# Fitting a minibinder to a thioredoxin family protein

This site on a thioredoxin family protein from Bacillales mixes aromatic rings with charged side chains. A binder must cover nonpolar surface while leaving polar groups either wet or paired. All structures and binding changes here are computational predictions, not measurements.

Target sequence: MSVVNHNSWFEKGMSFTAYKESMNVNKEELSRVYDQLTFTDEDMAVWKDLSQRNWKGVVLTADWCGDASLCVPVIQRIAEESNIELRFLIRDENLELMDQYLTNGTARAIPIFIFLDQDGYEARVWGPRSQEVQEMITTARAGLPAADAPDFEEKQKELYRNFKQQISTDPAIWRTVIESVKAKLQG

Starting binder, 69 residues: NKRRRFKKRLKKEFFEFFEDDGDDETLDKLFENFFDAVDFDVDDLDDEEAFKKGKRKMMRYFFNIDENF

Backbone model:
Amino acid sequence: MSVVNHNSWFEKGMSFTAYKESMNVNKEELSRVYDQLTFTDEDMAVWKDLSQRNWKGVVLTADWCGDASLCVPVIQRIAEESNIELRFLIRDENLELMDQYLTNGTARAIPIFIFLDQDGYEARVWGPRSQEVQEMITTARAGLPAADAPDFEEKQKELYRNFKQQISTDPAIWRTVIESVKAKLQG
Amino acid sequence: NKRRRFKKRLKKEFFEFFEDDGDDETLDKLFENFFDAVDFDVDDLDDEEAFKKGKRKMMRYFFNIDENF
């Protein structure tokens, strides 16, 4: 149970529309996921149940982050169906908050979704990615040649380019985010 | 000097990664923010080792690379 109140951070944050308008990188990728995402009847039943809570949220993000270009649009669509207002804060402009939500106690990983009850107290935290996406990138990295191999740098560039393309185009990956968020919010 | 060579080489690598993601002005600002935010700790390394370390920090910063995930 958390006694951390973030109403001031919520009031500071941008709307989703303002955040999207502020983007200079990955805007097309984010829009593709947002526009193409579909929910099943089972999903919609969960969102309807969550809507009774009157939650809101603060999101630490940046447009250059590939994981954010996936998770922000998915979770924004979930929030829209769940009566959850999200407000968006750029990580590097809000390090005081970011440093309260370090991944493994060390990393300023984004995106981070801080769900708040109606009074502004922290209820749940999600991010930066689903376990399935984490396993995907870990497996891909394990397939790289040795760091001193002549083709390492080219293979590494290809890996991250393919990762960014895949997460913005593959609905099976979007489904992993949906299920991860369901588990977090229903628990 | 060493810091200037290091920054120039790392910036070239950054632009090769992100060239399709934005215009040059946007990417320049993004790189400068990254470069100012990170403590590279490369002064005692030769140019090749400094670049390798700098590239690892760049990948961690932009791609959420965490050895403990």

Binder helix 1 lies against the target helix carrying Lys157 and Tyr160, helices 2 and 3 meet target Trp64, and the tail runs past target Arg129. Every swap is made in the best binder so far, called the parent.

## Phenylalanine 18 to leucine

With the parent as the baseline, this helix 1 swap leaves predicted affinity about level. Phe18 only grazes target Lys164, and leucine finds no lasting partner, so the ring seems to add little. The parent stays.

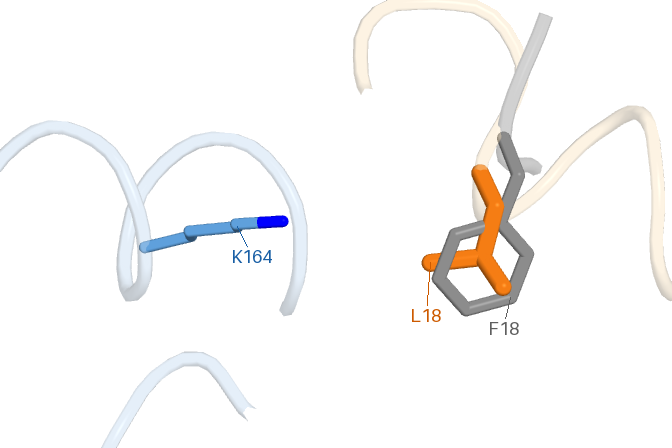
Phenylalanine 18 to leucine near target Lys164, with the old side chain gray, the new orange and target residues blue. Dashes in these pictures mark polar contacts in a single prediction; the text follows the consensus of the predictions, so the two can differ.

## Phenylalanine 17 to isoleucine, isoleucine 65 to glutamate

Per the prediction, these swaps appear neutral, and neither is kept. In helix 1, Ile17 holds target Lys157 but loses the ring's contact with Tyr160. In the tail, Glu65 still lies against target Arg141 and Tyr160 and adds a hydrogen bond to the latter. Gains and losses may cancel.

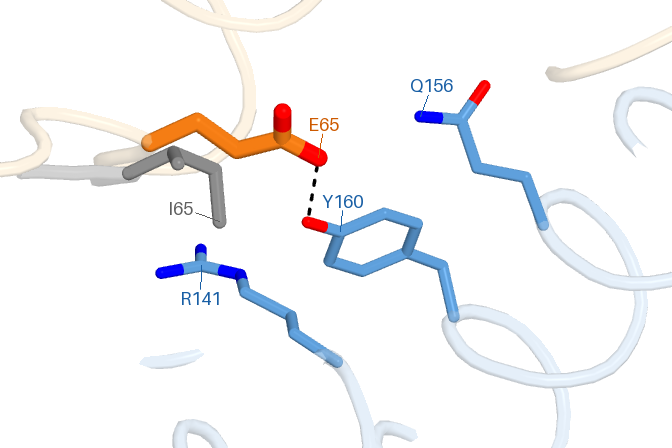
Isoleucine 65 to glutamate, with target Arg141, Gln156 and Tyr160.

## Glutamate 16 to phenylalanine

The mutant with phenylalanine at 16 is a tighter predicted binder and becomes the parent. Glu16, in helix 1, forms a salt bridge with target Lys157, whereas the ring spreads across Glu153, Glu154 and Lys157, probably covering their methylene groups. Binder Glu13 also loses its bridge to that lysine, but binder Glu19 supplies a new one.

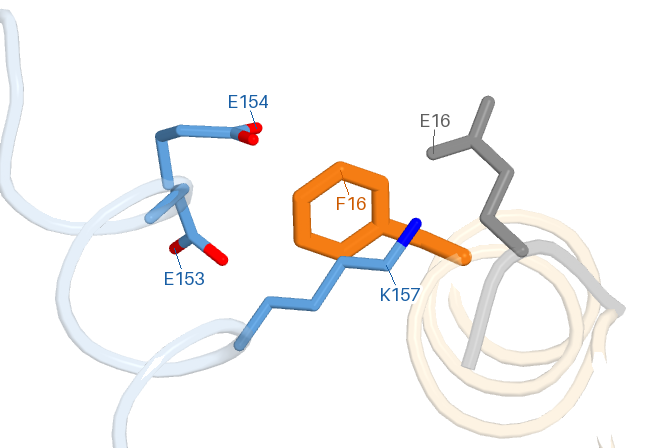
Glutamate 16 to phenylalanine, with target Glu153, Glu154 and Lys157.

## Phenylalanine 17 to glycine

Against the parent, glycine at 17 sharply lowers predicted affinity and is dropped. Phe17 rests on target Gln156, Lys157 and Tyr160, while the mutant cannot be placed reliably. Glycine removes the packing side chain and may also loosen helix 1.

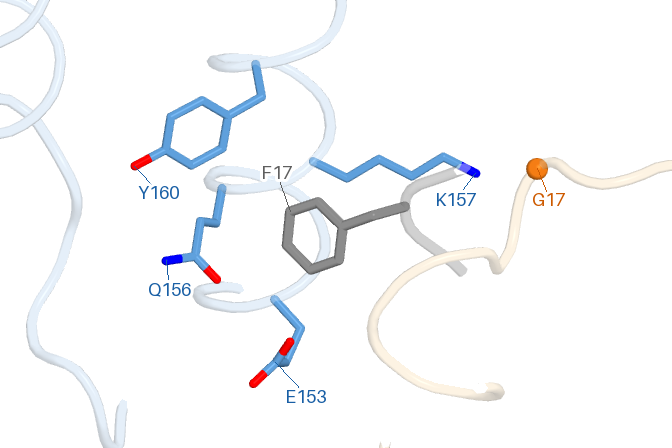
Phenylalanine 17 to glycine, laid onto the parent's pose, with target Glu153, Gln156, Lys157 and Tyr160.

## Aspartate 20 to glutamate

As modelled, this loop swap appears neutral and is set aside. Either acid merely brushes target Arg161, so the added length seems to offer nothing.

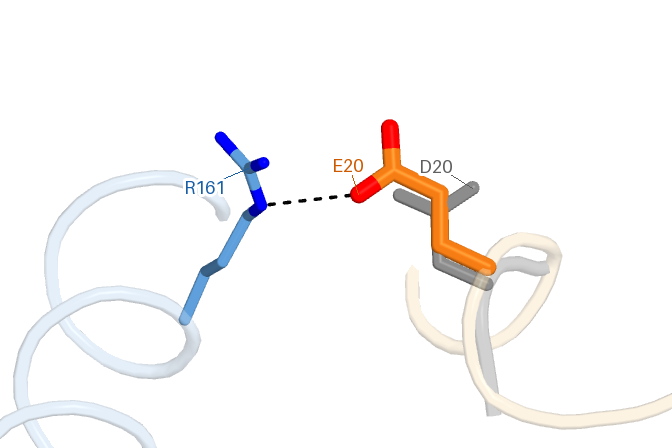
Aspartate 20 to glutamate, with target Arg161.

## Asparagine 64 to phenylalanine, aspartate 66 to tyrosine

This double tail mutant is a looser predicted binder, so the parent stays. Asn64 hydrogen-bonds to target Asp67 and the Ile110 backbone, and through its own backbone to Arg129. Phe64 gives these up and leans on target Thr103, Ala107 and Ala109. Position 66 makes little contact in either design, so the lost bonds are the likelier cause, though neither swap is isolated.

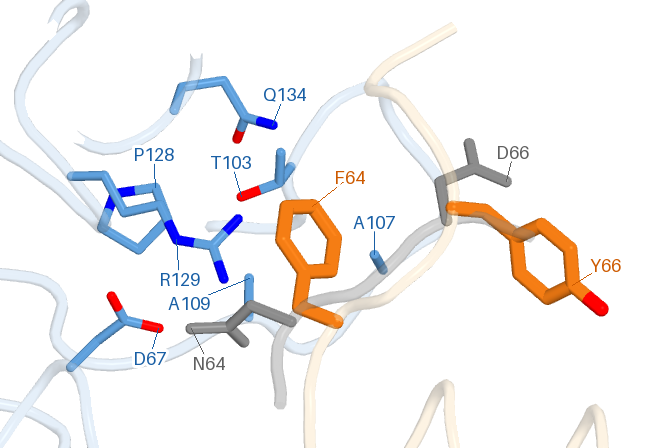
Asparagine 64 to phenylalanine and aspartate 66 to tyrosine, with target Asp67, Thr103, Ala109 and Arg129.

## Isoleucine 65 to methionine

Methionine at 65 keeps computed affinity at the parent's baseline and is not adopted. Both nonpolar chains lie against target Arg141 and Tyr160, which suggests a tolerance for shape here.

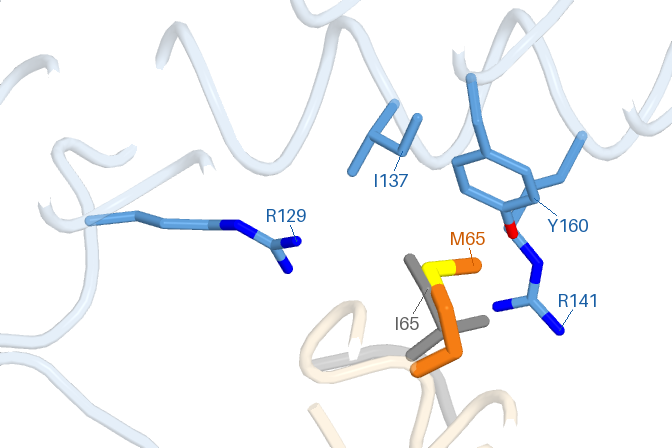
Isoleucine 65 to methionine, with target Arg129, Ile137, Arg141 and Tyr160.

## Phenylalanine 17 to methionine, aspartate 20 to glutamate

In the prediction, this pair appears neutral, and the parent stands. Met17 retains target Lys157 but not Gln156 or Tyr160, while Glu20 again skims target Arg161. Given the isoleucine and glycine mutants, position 17 seems to need nonpolar bulk, though not necessarily a ring.

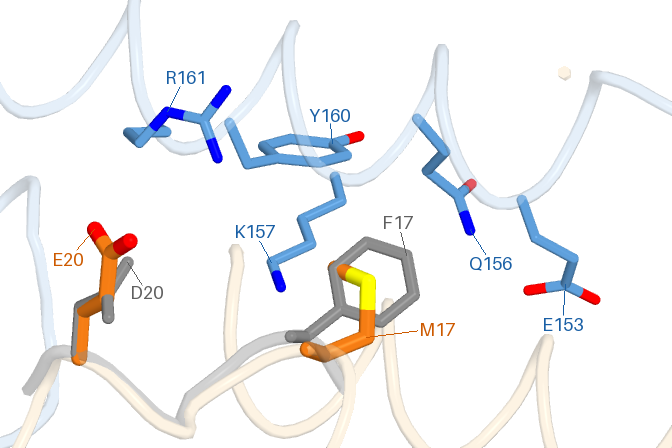
Phenylalanine 17 to methionine and aspartate 20 to glutamate, with target Gln156, Lys157, Tyr160 and Arg161.

## Phenylalanine 62 to isoleucine

The mutant with isoleucine at 62, in helix 3, is expected to bind more loosely than the parent and is dropped. Phe62 sits against target Trp64, which isoleucine hardly reaches. Despite new contacts elsewhere, binder Leu30 also loses Trp64 and binder Met59 loses target Tyr160, so the ring may help seat its neighbours.

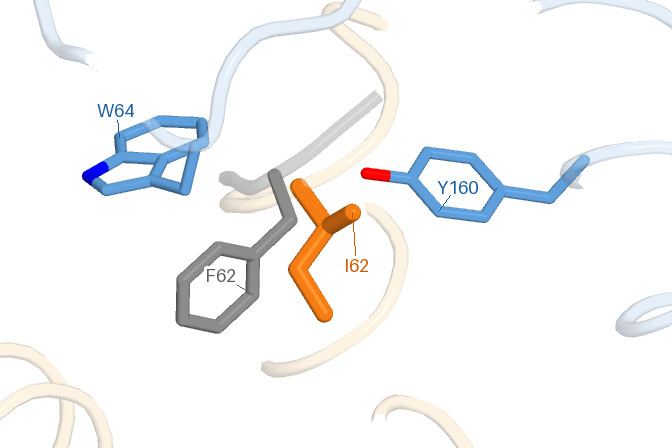
Phenylalanine 62 to isoleucine, with target Trp64 and Tyr160.

## Glutamate 67 to tyrosine

Relative to the parent, tyrosine at 67 leaves predicted affinity level and is not kept. This tail residue trades a salt bridge with target Arg141 for packing against Thr103, Ala107 and Ala109. Binder Asp66 takes over the bridge, suggesting an adaptable tail.

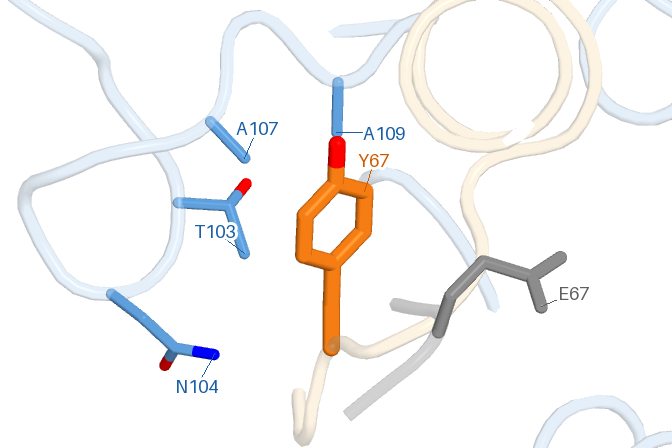
Glutamate 67 to tyrosine, with the parent laid onto the new pose beside target Thr103, Asn104, Ala107 and Ala109.

## Leucine 30 to isoleucine

As computed, this helix 2 swap appears to boost binding, and it is carried forward. Leu30 touches target Trp64, while Ile30 reaches Val25 as well. Moving the branch point plausibly fits the same volume better to this nonpolar patch.

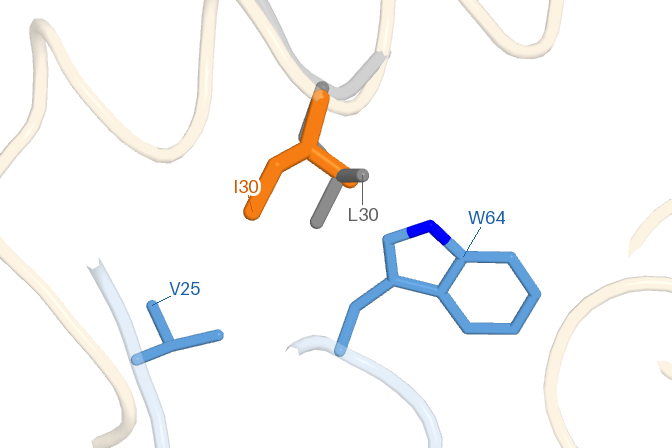
Leucine 30 to isoleucine, with target Val25 and Trp64.

## Glutamate 13 to phenylalanine

With phenylalanine at 13, the mutant is a tighter predicted binder and replaces the parent. Glu13, in helix 1, holds a negative charge close to target Glu153, whereas Phe13 packs against that residue. Relief of repulsion and added contact may both contribute.

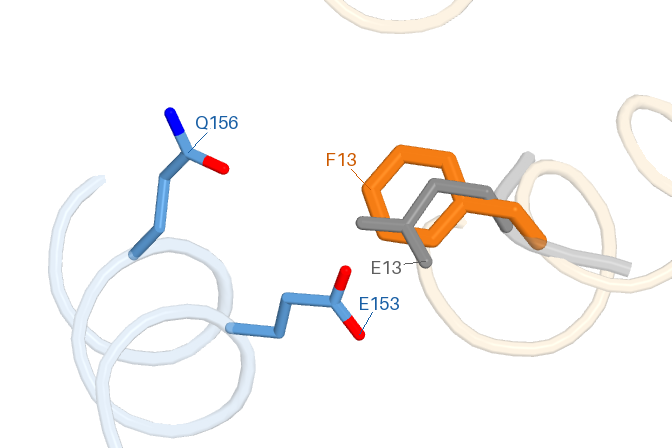
Glutamate 13 to phenylalanine, with target Glu153 and Gln156.

## Aspartate 21 to leucine, phenylalanine 63 to methionine

Against the parent, these loop swaps raise predicted affinity, and both are kept. Position 21 exchanges a salt bridge with target Lys164 for nonpolar contact with Val25. Met63 preserves the packing against target Tyr160 and the backbone hydrogen bond to Arg129. Leu21 shows the clearer change, but the credit belongs to the pair.

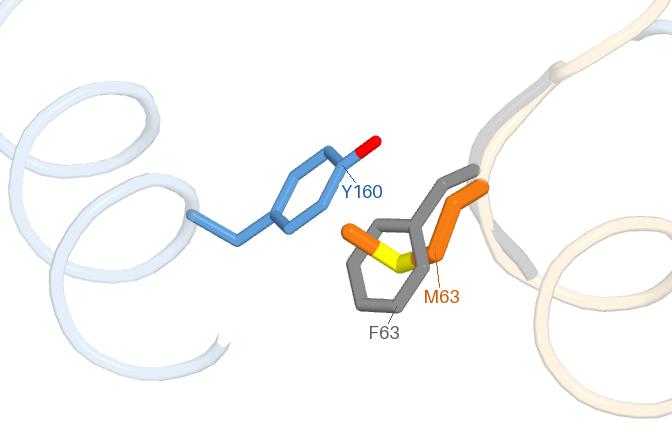
Phenylalanine 63 to methionine, with target Tyr160.

## Tyrosine 61 to glutamate

Per the prediction, this helix 3 swap appears to compromise binding and is discarded. Tyr61 rests on target Trp64 and Asp92, hydrogen-bonding to Asp92 and, through its backbone, to Arg91. Glu61 gains a salt bridge to Arg91, probably outweighed by leaving Trp64 and placing an acid beside Asp92.

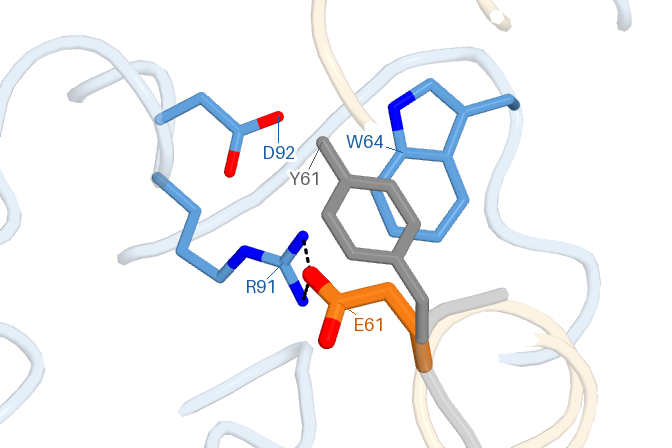
Tyrosine 61 to glutamate, with target Trp64, Arg91 and Asp92.

## Phenylalanine 69 to aspartate

The mutant ending in aspartate is predicted to bind about as tightly as the parent, which stays. Phe69 has no stable partner in this parent, while Asp69 pairs with target Arg141. A salt bridge at a presumably mobile chain end may be worth little.

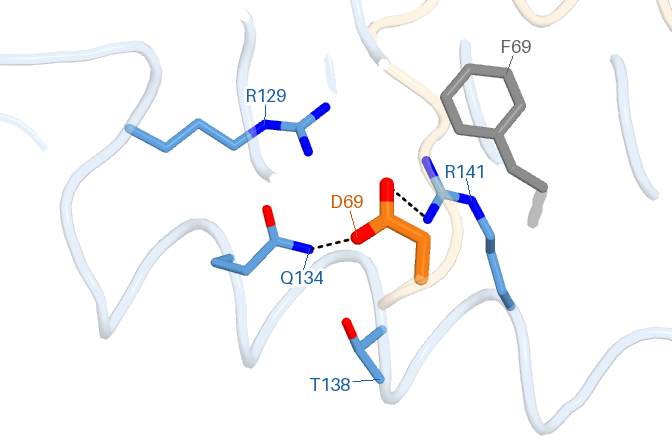
Phenylalanine 69 to aspartate, with the parent laid onto the new pose beside target Arg129, Gln134, Thr138 and Arg141.

## Aspartate 20 to glutamate, on the current parent

Glutamate at 20 again keeps modelled affinity at baseline and is not adopted. Asp20 now forms a salt bridge with target Arg161, and the longer acid does the same.

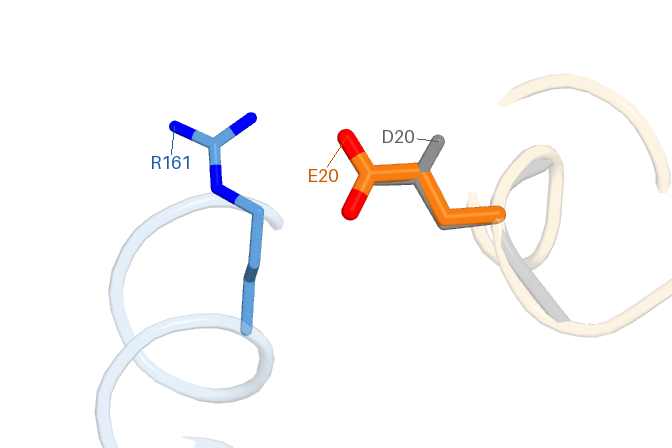
Aspartate 20 to glutamate, with target Arg161.

## Glutamate 19 to aspartate, tyrosine 61 to lysine

As modelled, these swaps appear to weaken binding, and both are dropped. In the loop, Asp19 keeps the bridge to target Lys157 and adds one to Arg161. Lys61 still touches target Trp64 and pairs with Asp92, but brings positive charge near Arg91. That repulsion and the missing ring are plausible costs, though Asp19 may share responsibility.

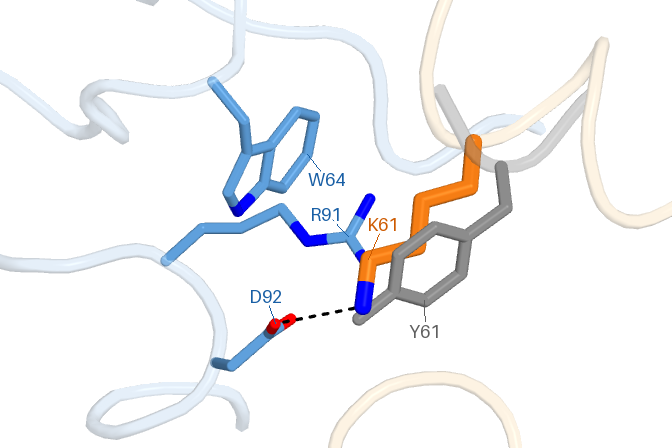
Tyrosine 61 to lysine, with target Trp64, Arg91 and Asp92.

## Tyrosine 61 to alanine

The mutant with alanine at 61 is a looser predicted binder, so the parent stands. Of tyrosine's contacts, only the backbone bond to target Arg91 survives. Alanine brings no charge, so the loss suggests that the tyrosine side chain itself matters.

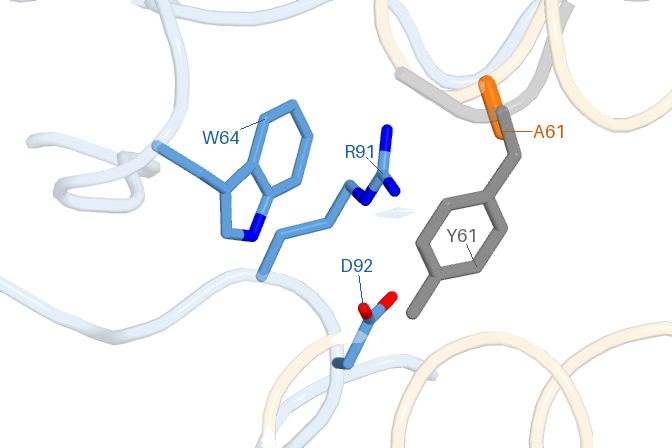
Tyrosine 61 to alanine, with target Trp64, Arg91 and Asp92.

## The resulting binder

The best design carries glutamates 13 and 16 to phenylalanine, aspartate 21 to leucine, leucine 30 to isoleucine and phenylalanine 63 to methionine. Its predicted binding is far better than the starting binder's, and its interface is modelled with confidence.

Final sequence: NKRRRFKKRLKKFFFFFFEDLGDDETLDKIFENFFDAVDFDVDDLDDEEAFKKGKRKMMRYFMNIDENF

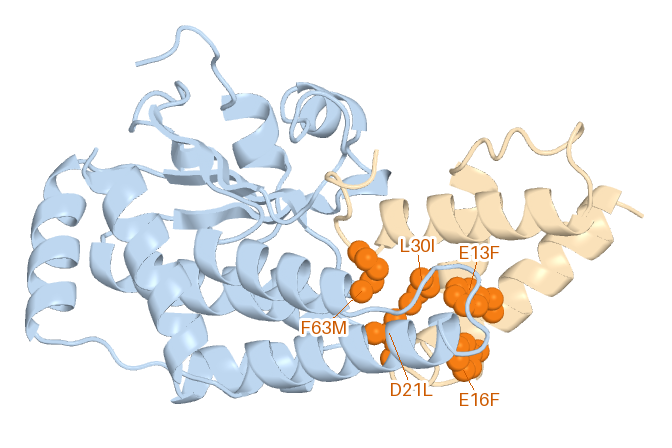
The final complex, with the target pale blue, the binder pale orange and the changed side chains as orange spheres.

## What this target wants

The predictions favor nonpolar cover for the target's charged helix: phenylalanine at binder positions 13 and 16, and a sizeable hydrophobic residue at 17. Acids at binder 19 and 20 pair with target Lys157 and Arg161, and either length serves at 20.

Around target Val25 and Trp64, they favor binder Ile30, Phe62 and Tyr61, whose neutral, hydrogen-bonding ring appears to suit the opposite charges of target Arg91 and Asp92. Binder Leu21 and Met63 are favored as a pair. In the tail, Asn64 seems worth keeping for its hydrogen bonds, while 65, 67 and 69 tolerate the swaps tried.

They argue against glycine at binder 17, isoleucine at 62, a charged or tiny residue at 61, aromatics at 64 and 66 together, and an acid at 13 facing target Glu153.